# Designing a nanobody against a streptococcal YopX family protein

The target is a YopX family protein from Streptococcus.

Target sequence: MTIPKFRAWFKQGSKMVNVATIDFLEKEVKSHANVMYSFDEIELMQSTGLVDENGKEVFEGDIVKLFDKDLYVVEWSSQEASYKLIPVDKQWSDCYFSNYENITKIIEVIGNVWENQELVEED

Starting nanobody, numbered sequentially rather than by an antibody scheme: QVQLQESGGGLEQPGGSLRLSCATSGVNFDIFFMGWYRQAPGKQRELVATFFYNGRTEYADFVEGRFTISRDNAKNTVYLQMNGLRPEDTAVYYCHAFVRDLELRAIVEYWGQGTQVTVSS

Structure prediction before any mutation:
């Protein structure tokens, strides 16, 4: 059994925090520093449960580099019930994790869409 | 499109050696890594060895230094040198390539048809 892990982007403070608890009744999270955030103040992100080629844990919203070349964003697809990599270059196809046995051997986390918006801006 | 062709399998005695080859063919692709998997009857397919584009190699623990993966300078063929063969190495060995396919504009895993390795008990 894999225990899910989460992080949260605190929107007003432009800060990523590691989530220690989630209270669904009160609609809030608590960081490991004992700071409370309401769901309205954050974007909550789940770990994919996978690590990249360097052993760094991969979360929703991460920006990954494939084979030192192409950038992709990690996103959950409810339609496919799978995490996927959305290419920054939209001429390329999405990569669904469920379609591959070895996708983590070719990805390296280099940032995320909240802290590193410049890496994924096309316009 | 990319095609993989294995060769080099066969029957061998314990302690013997075999060399598997996997040739790639096709155009307009970049290979991230190639490798070998094996599957014995009634068992799950398992990784044996991987050769990455930058020359790094990885081996499963059960290899115990007996197998060596390599690639020729033309990057069209990878080899698996299998020494010290044991009966438990008996399996179908599959070549595998993880590629950036420029014609499909997609990341694709390609698999060979498999080659049988049998080590007598």
């Amino acid at each position: 059994m894999t225990i899910p892990k989460f992080r949260a982007w605190f929107k007003q403070g432009s800060k990523m925090v590691n989530v220690a608890t989630i209270d669904f009744l009160e609609k809030e999270v608590k960081s490991h520093a004992n700071v409370m955030y309401s769901f309205d103040e954050i974007e909550l992100m789940q770990s994919t449960g996978l690590v990249d080629e360097n052993g760094k844990e991969v979360f929703e919203g991460d920006i990954v580099k494939l084979f030192d070349k192409d950038l992709y964003v990690v996103e959950w697809s409810s339609q496919e019930a799978s995490y996927k990599l959305i290419p920054v270059d939209k001429q390329w196809s999405d990569c669904y994790f469920s379609n591959y046995e070895n996708i983590t051997k070719i990805i390296e986390v280099i940032g995320n869409v909240w802290e590193n918006q410049e890496l994924v801006e096309e316009d | 499109q990319v095609q993989l062709q294995e060769s080099g399998g066969g029957l061998e005695q314990p302690g013997g050696s075999l060399r598997l080859s996997c040739a790639t063919s096709g155009v307009n692709f970049d290979i991230f890594f190639m490798g070998w998997y094996r599957q014995a009857p009634g068992k799950q397919r398992e990784l044996v060895a991987t050769f990455f584009y930058n020359g790094r190699t990885e081996y499963a623990d059960f290899v115990e230094g007996r197998f060596t993966i390599s690639r020729d300078n033309a990057k069209n063929t990878v080899y698996l040198q299998m020494n010290g063969l044991r009966p438990e190495d008996t399996a179908v060995y599959y070549c595998h390539a993880f590629v950036r396919d420029l014609e499909l504009r997609a990341i694709v895993e390609y698999w060979g048809q498999g080659t049988q390795v049998t080590v007598s008990s």

All structures and binding outcomes described here are computed, not measured.

## p.Thr50Gln and p.Asp101Tyr

With p.Thr50Gln in CDR2 and p.Asp101Tyr in CDR3, predicted affinity falls sharply. The original side chains only graze the target, Thr50 at its Lys105 and Asp101 at its Trp92. The larger replacements may crowd the interface, but the variant cannot be placed reliably, and neither change can be singled out.

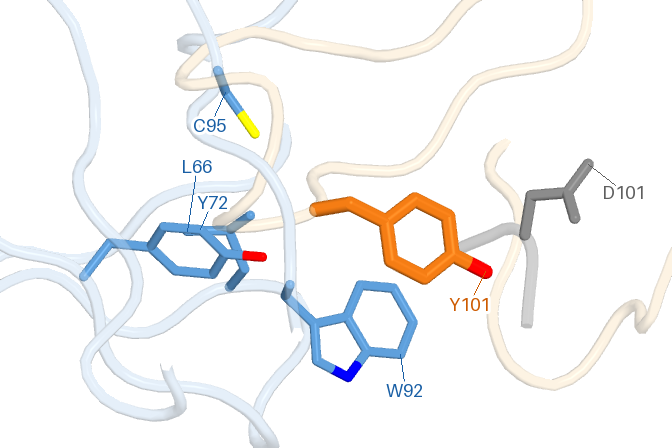
p.Asp101Tyr, overlaid on the earlier pose near target Trp92 and Cys95, with the old side chain gray, the new one orange and target residues blue. Dashes in these pictures mark polar contacts in a single prediction; the discussion ignores those that don't recur across predictions.

## p.Phe33Leu

Predicted affinity rises with p.Phe33Leu in CDR1, and this becomes the best design so far. Phe33 lies against target Asn102, Lys105 and Ile106, whereas leucine settles against target Phe67 and Ile106, a good match for its nonpolar side chain. Binder Arg56 also gains a salt bridge to target Glu53, while some packing elsewhere is lost, so the benefit may not be purely local.

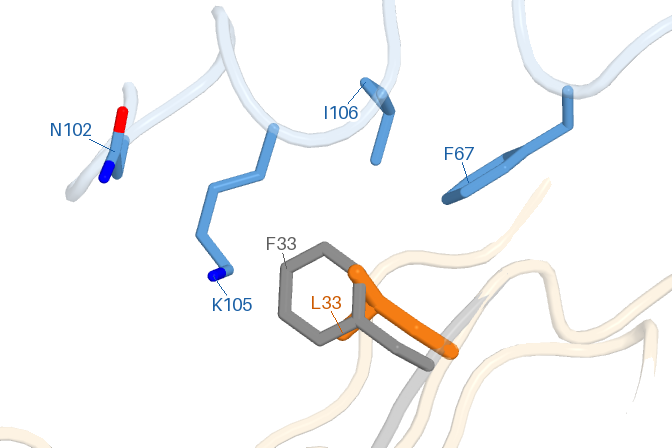
p.Phe33Leu with target Phe67, Asn102, Lys105 and Ile106.

## p.Thr50Trp and p.Ile107Met

Combining p.Thr50Trp with p.Ile107Met in CDR3 is computed to be unfavorable. Tryptophan covers target Asn102, Lys105 and Ile106. Methionine keeps isoleucine's contacts with target Leu66 and Cys95 and adds Phe67, but the backbone hydrogen bond to target Tyr100 disappears. The extra packing apparently does not pay for the disturbance.

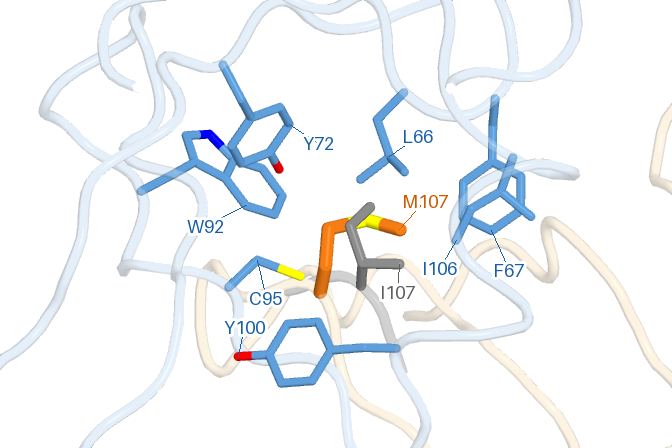
p.Ile107Met among target Leu66, Phe67, Cys95 and Tyr100.

## p.Phe98Ser

The CDR3 change p.Phe98Ser makes predicted affinity decrease steeply. Phe98 rests against target Tyr100, Asn102 and Ile106, and with serine no dependable pose emerges. A small polar side chain probably leaves this largely hydrophobic patch uncovered.

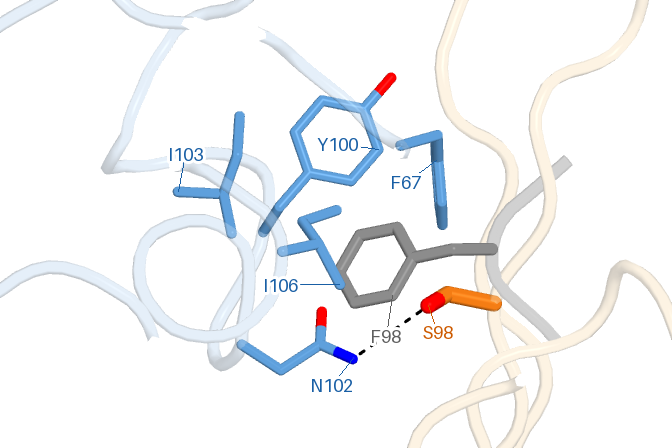
p.Phe98Ser beside target Tyr100, Asn102 and Ile106.

## p.Arg105Tyr

Predicted affinity holds steady with p.Arg105Tyr in CDR3, and the change is not kept. Tyrosine reproduces arginine's hydrogen bond to target Gln91, its packing against Gln91 and Trp92, and its backbone pairing with target Ser93. The positive charge seems dispensable.

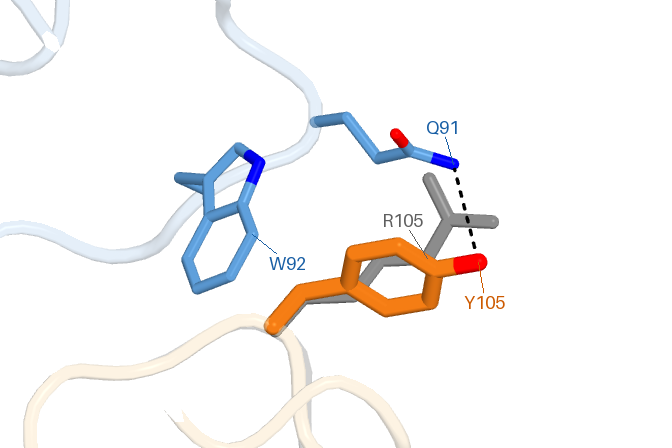
p.Arg105Tyr next to target Gln91 and Trp92.

## p.Leu33Asp and p.Leu104Arg

Together, p.Leu33Asp and the CDR3 change p.Leu104Arg are computed to be strongly unfavorable. The binding mode becomes uncertain. Aspartate puts a charge where Leu33 meets target Phe67 and Ile106, a plausible cause since Leu104 only brushes target Ser93, but the arginine may also contribute.

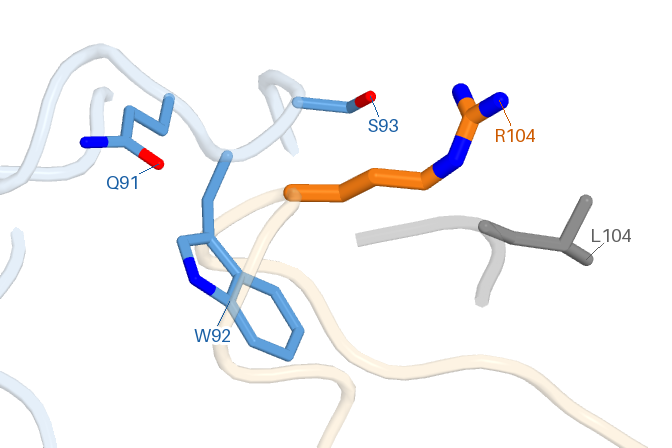
p.Leu104Arg, overlaid on the earlier pose near target Gln91, Trp92 and Ser93.

## p.Thr50Pro and p.Arg56Leu

Predicted affinity falls when CDR2 carries p.Thr50Pro and p.Arg56Leu. Pro50 sits at the fringe of target Asn102, and Leu56 finds no lasting partner in place of the salt bridge to target Glu53. Binder Glu109 also loses its hydrogen bond to the target Glu101 backbone. These polar losses, or strain from proline, may outweigh the new packing by binder Phe32 and Phe52.

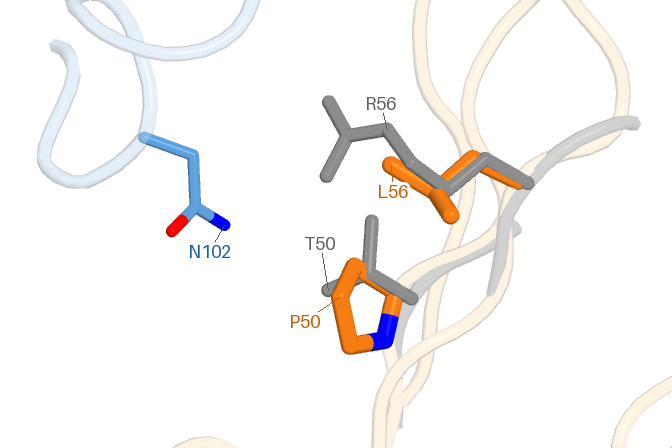
p.Thr50Pro and p.Arg56Leu near target Asn102, with the old binder overlaid on the new pose.

## p.Phe52Asp and p.Arg100Pro

A large decrease in predicted affinity follows p.Phe52Asp in CDR2 with p.Arg100Pro in CDR3. Position 52 gives up only glancing contacts with target Phe67 and Lys105. Proline still touches target Trp92, but cannot replace arginine's salt bridge to target Asp70 and may distort the loop. That makes it the likelier culprit, though it is not tested alone.

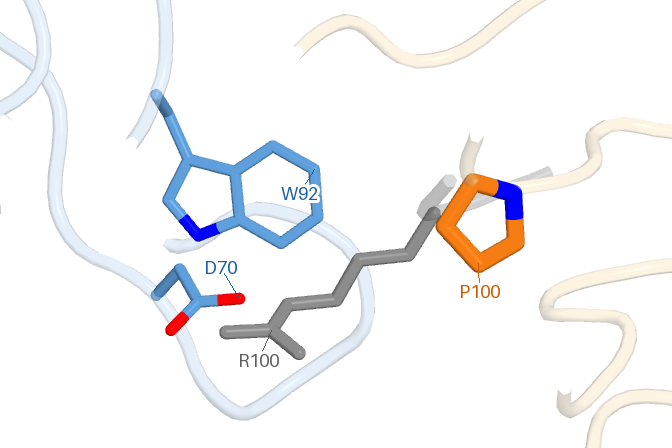
p.Arg100Pro with target Asp70 and Trp92.

## p.Phe52Thr and p.Arg105Ser

The pair p.Phe52Thr and p.Arg105Ser leaves predicted affinity about level and is not adopted. Thr52 makes no persistent contact, and binder Glu58 loses its salt bridge to target Lys105. Ser105 lets go of target Gln91 but retains the contact with Trp92 and the backbone bonds to Ser93. As with tyrosine, this suggests that the main chain matters most at binder position 105.

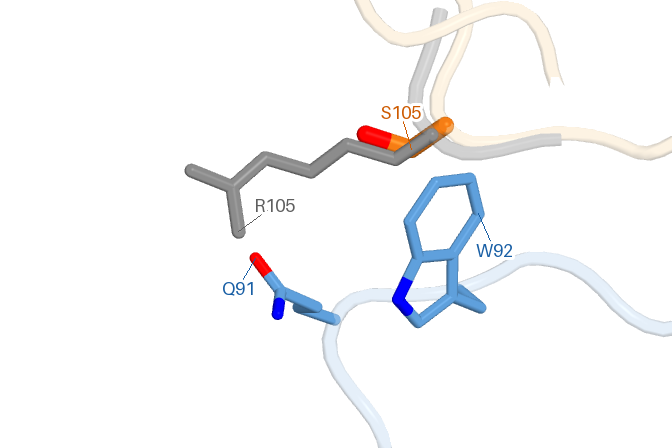
p.Arg105Ser beside target Gln91 and Trp92.

## p.Tyr53Gln

In CDR2, p.Tyr53Gln is computed to be roughly neutral, so tyrosine stays. Tyr53 lies against target Phe67 and Asp68 and hydrogen-bonds to the Phe67 backbone. Glutamine keeps only the Phe67 packing, implying that the hydrogen bond adds little.

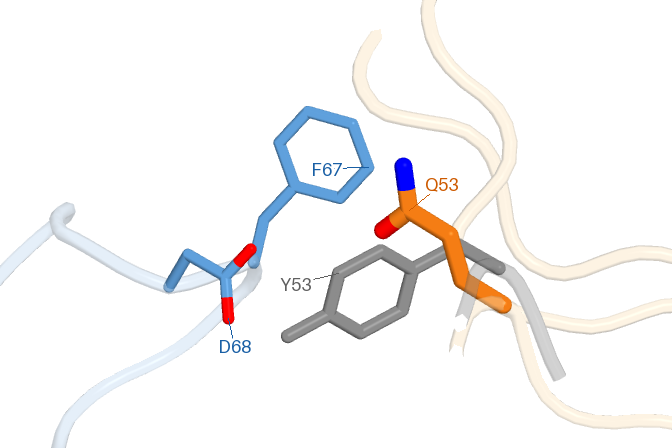
p.Tyr53Gln with target Phe67 and Asp68.

## p.Leu33Trp

Predicted affinity scarcely moves with p.Leu33Trp, and leucine is retained. Tryptophan holds target Ile106 but loses Phe67, while binder Ile107 picks up target Phe67 and Tyr100, perhaps in compensation. Since so large a ring is tolerated, size alone cannot explain leucine's advantage over phenylalanine.

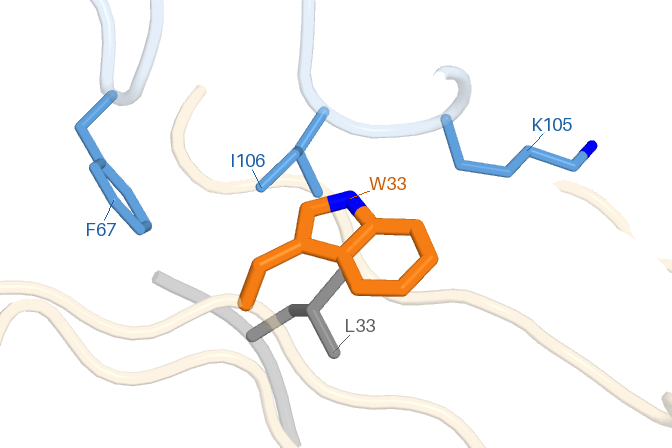
p.Leu33Trp near target Phe67, Lys105 and Ile106.

## p.Tyr53Asn

With p.Tyr53Asn, predicted affinity is essentially unchanged, and the best design so far stands. The short amide keeps none of tyrosine's contacts with target Phe67 and Asp68, while binder Ile107 regains target Tyr100. This position appears to carry little of the interface.

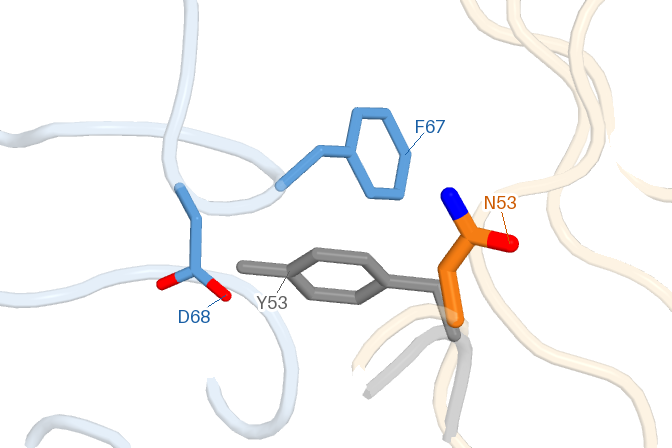
p.Tyr53Asn near target Phe67 and Asp68.

## p.Tyr53His and p.Glu109Trp

Introducing p.Tyr53His with the CDR3 change p.Glu109Trp makes predicted affinity decrease. Histidine still touches target Phe67. Tryptophan lies against target Tyr100 but forfeits glutamate's hydrogen bond to the target Glu101 backbone. Given the tolerance at position 53, the tryptophan is the more probable cause, although binder Arg56 also loses its salt bridge.

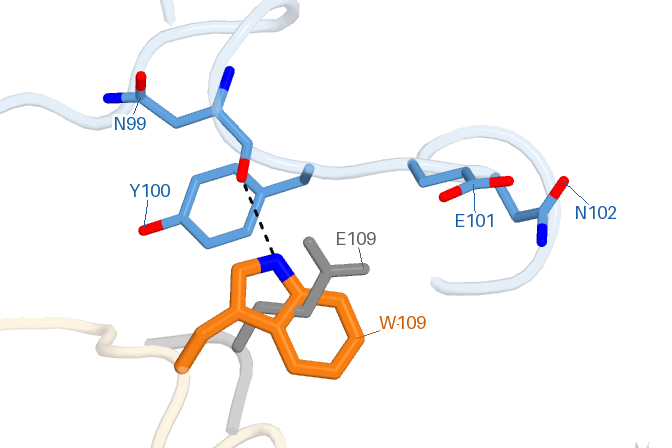
p.Glu109Trp beside target Asn99, Tyr100, Glu101 and Asn102.

## p.Phe32Pro and p.Tyr53Glu

The CDR1 change p.Phe32Pro, paired with p.Tyr53Glu, is computed to be favorable, and both are carried forward. Proline preserves the contact with target Phe67 and may stiffen the loop. Binder Glu53 only skims target Lys69, but target Asp68, formerly against the tyrosine, now takes a hydrogen bond from binder Asn54 and a salt bridge from binder Arg56. This rearrangement may offset the loss of binder Glu58's salt bridge, and the credit cannot be divided between the changes.

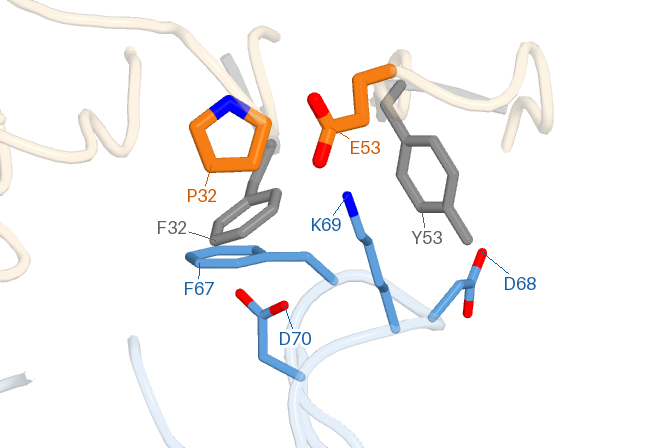
p.Phe32Pro and p.Tyr53Glu with target Phe67, Asp68, Lys69 and Asp70.

## p.Phe98Leu and p.Glu109Gln

Predicted affinity increases with p.Phe98Leu and p.Glu109Gln, giving a new best design so far. Leucine covers less than phenylalanine but stays against target Tyr100 and Ile103. Glutamine removes a negative charge close to target Glu101, keeps the hydrogen bond to that residue's backbone and adds one to the backbone of target Asn99. Target Asn102 now hydrogen-bonds to binder Thr50 instead of binder Tyr37 and Glu109. Relief of charge repulsion is an attractive explanation, though neither change is isolated.

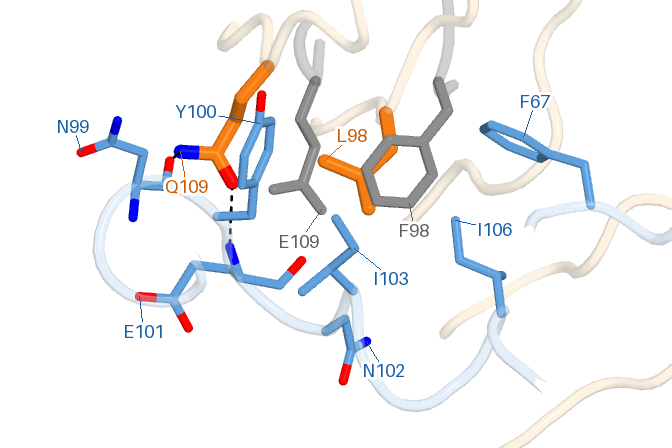
p.Phe98Leu and p.Glu109Gln with target Asn99, Tyr100, Glu101, Asn102 and Ile103.

## p.Glu58Asp

Shortening a CDR2 side chain by p.Glu58Asp is computed to be unfavorable. In the best design so far, Glu58 again forms a salt bridge with target Lys105, and aspartate seems too short to reach it. Earlier variants lose this bridge without a net penalty, so its value probably depends on the surrounding contacts.

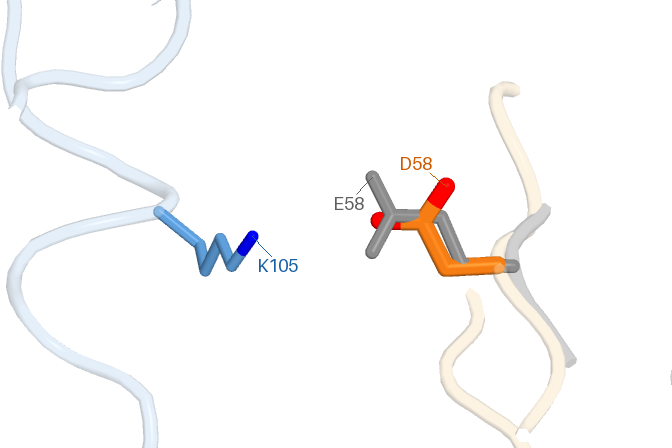
p.Glu58Asp opposite target Lys105.

## p.Leu98Val

Predicted affinity falls a long way with p.Leu98Val. Valine touches target Phe67 but leaves Tyr100 and Ile103, and neighboring contacts go too, including binder Thr50's hydrogen bond to target Asn102. Taken with the serine variant, this suggests that position 98 needs reach as well as hydrophobicity.

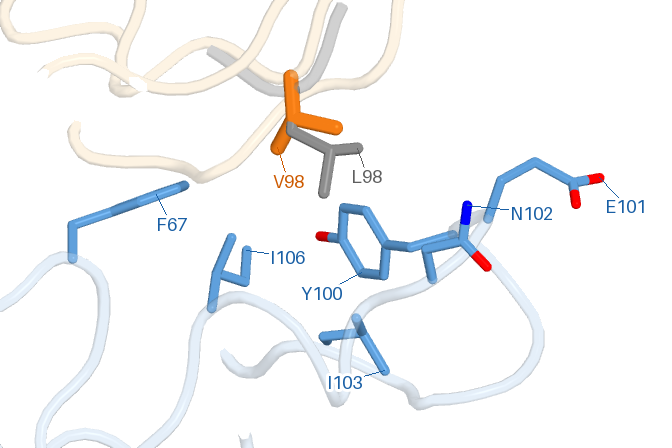
p.Leu98Val among target Phe67, Tyr100, Ile103 and Ile106.

## p.Glu58Trp and p.Asp101Trp

For p.Glu58Trp with p.Asp101Trp, the decrease in predicted affinity is large. Trp58 leans on target Lys105 without the salt bridge, and Trp101, like aspartate, makes only marginal contact with target Trp92. New salt bridges from binder Asp30 and Glu53 to target Lys69 do not rescue the variant. The contacts do not fully explain the size of the drop.

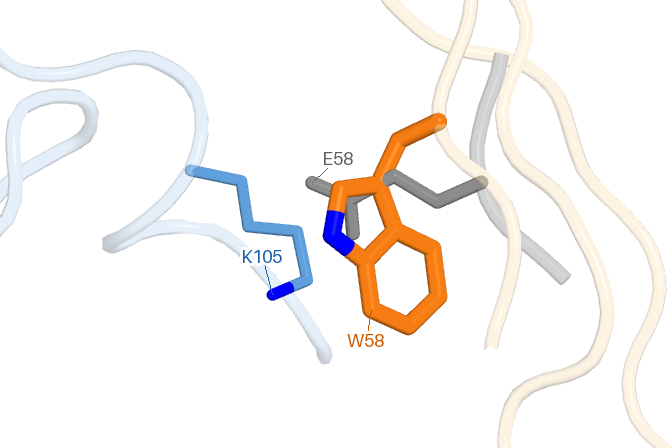
p.Glu58Trp against target Lys105.

## The final design

The best design overall carries p.Phe32Pro, p.Phe33Leu, p.Tyr53Glu, p.Phe98Leu and p.Glu109Gln. Its predicted affinity is far above that of the starting nanobody, and its interface is modelled with confidence.

Final sequence: QVQLQESGGGLEQPGGSLRLSCATSGVNFDIPLMGWYRQAPGKQRELVATFFENGRTEYADFVEGRFTISRDNAKNTVYLQMNGLRPEDTAVYYCHALVRDLELRAIVQYWGQGTQVTVSS

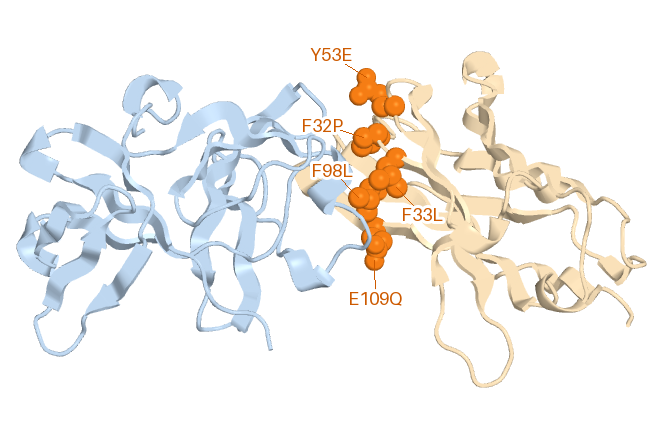
The final complex, with the target pale blue, the binder pale orange and the side chains that differ from the start as orange spheres.

## What this target wants from a binder

The predictions favor nonpolar cover over target Phe67, Tyr100, Ile103 and Ile106. Binder position 98 is the clearest requirement, accepting leucine or phenylalanine but neither valine nor serine. Leucine or tryptophan suits position 33, with proline beside it at 32, while binder Ile107 covers target Leu66 and Cys95.

Around this core, the favored binder residues are Arg100 opposite target Asp70, Glu58 opposite target Lys105, and a neutral hydrogen-bonding side chain such as Gln109 near target Glu101. Binder position 105 pairs through its backbone with target Ser93 and, like position 53, tolerates varied side chains.

Shortening binder residue 58 or going below leucine's size at 98 is disfavored. Evidence from paired changes also argues, less firmly, against a charge at binder position 33, proline at 100, aromatics at 101 or 109, and replacing Thr50.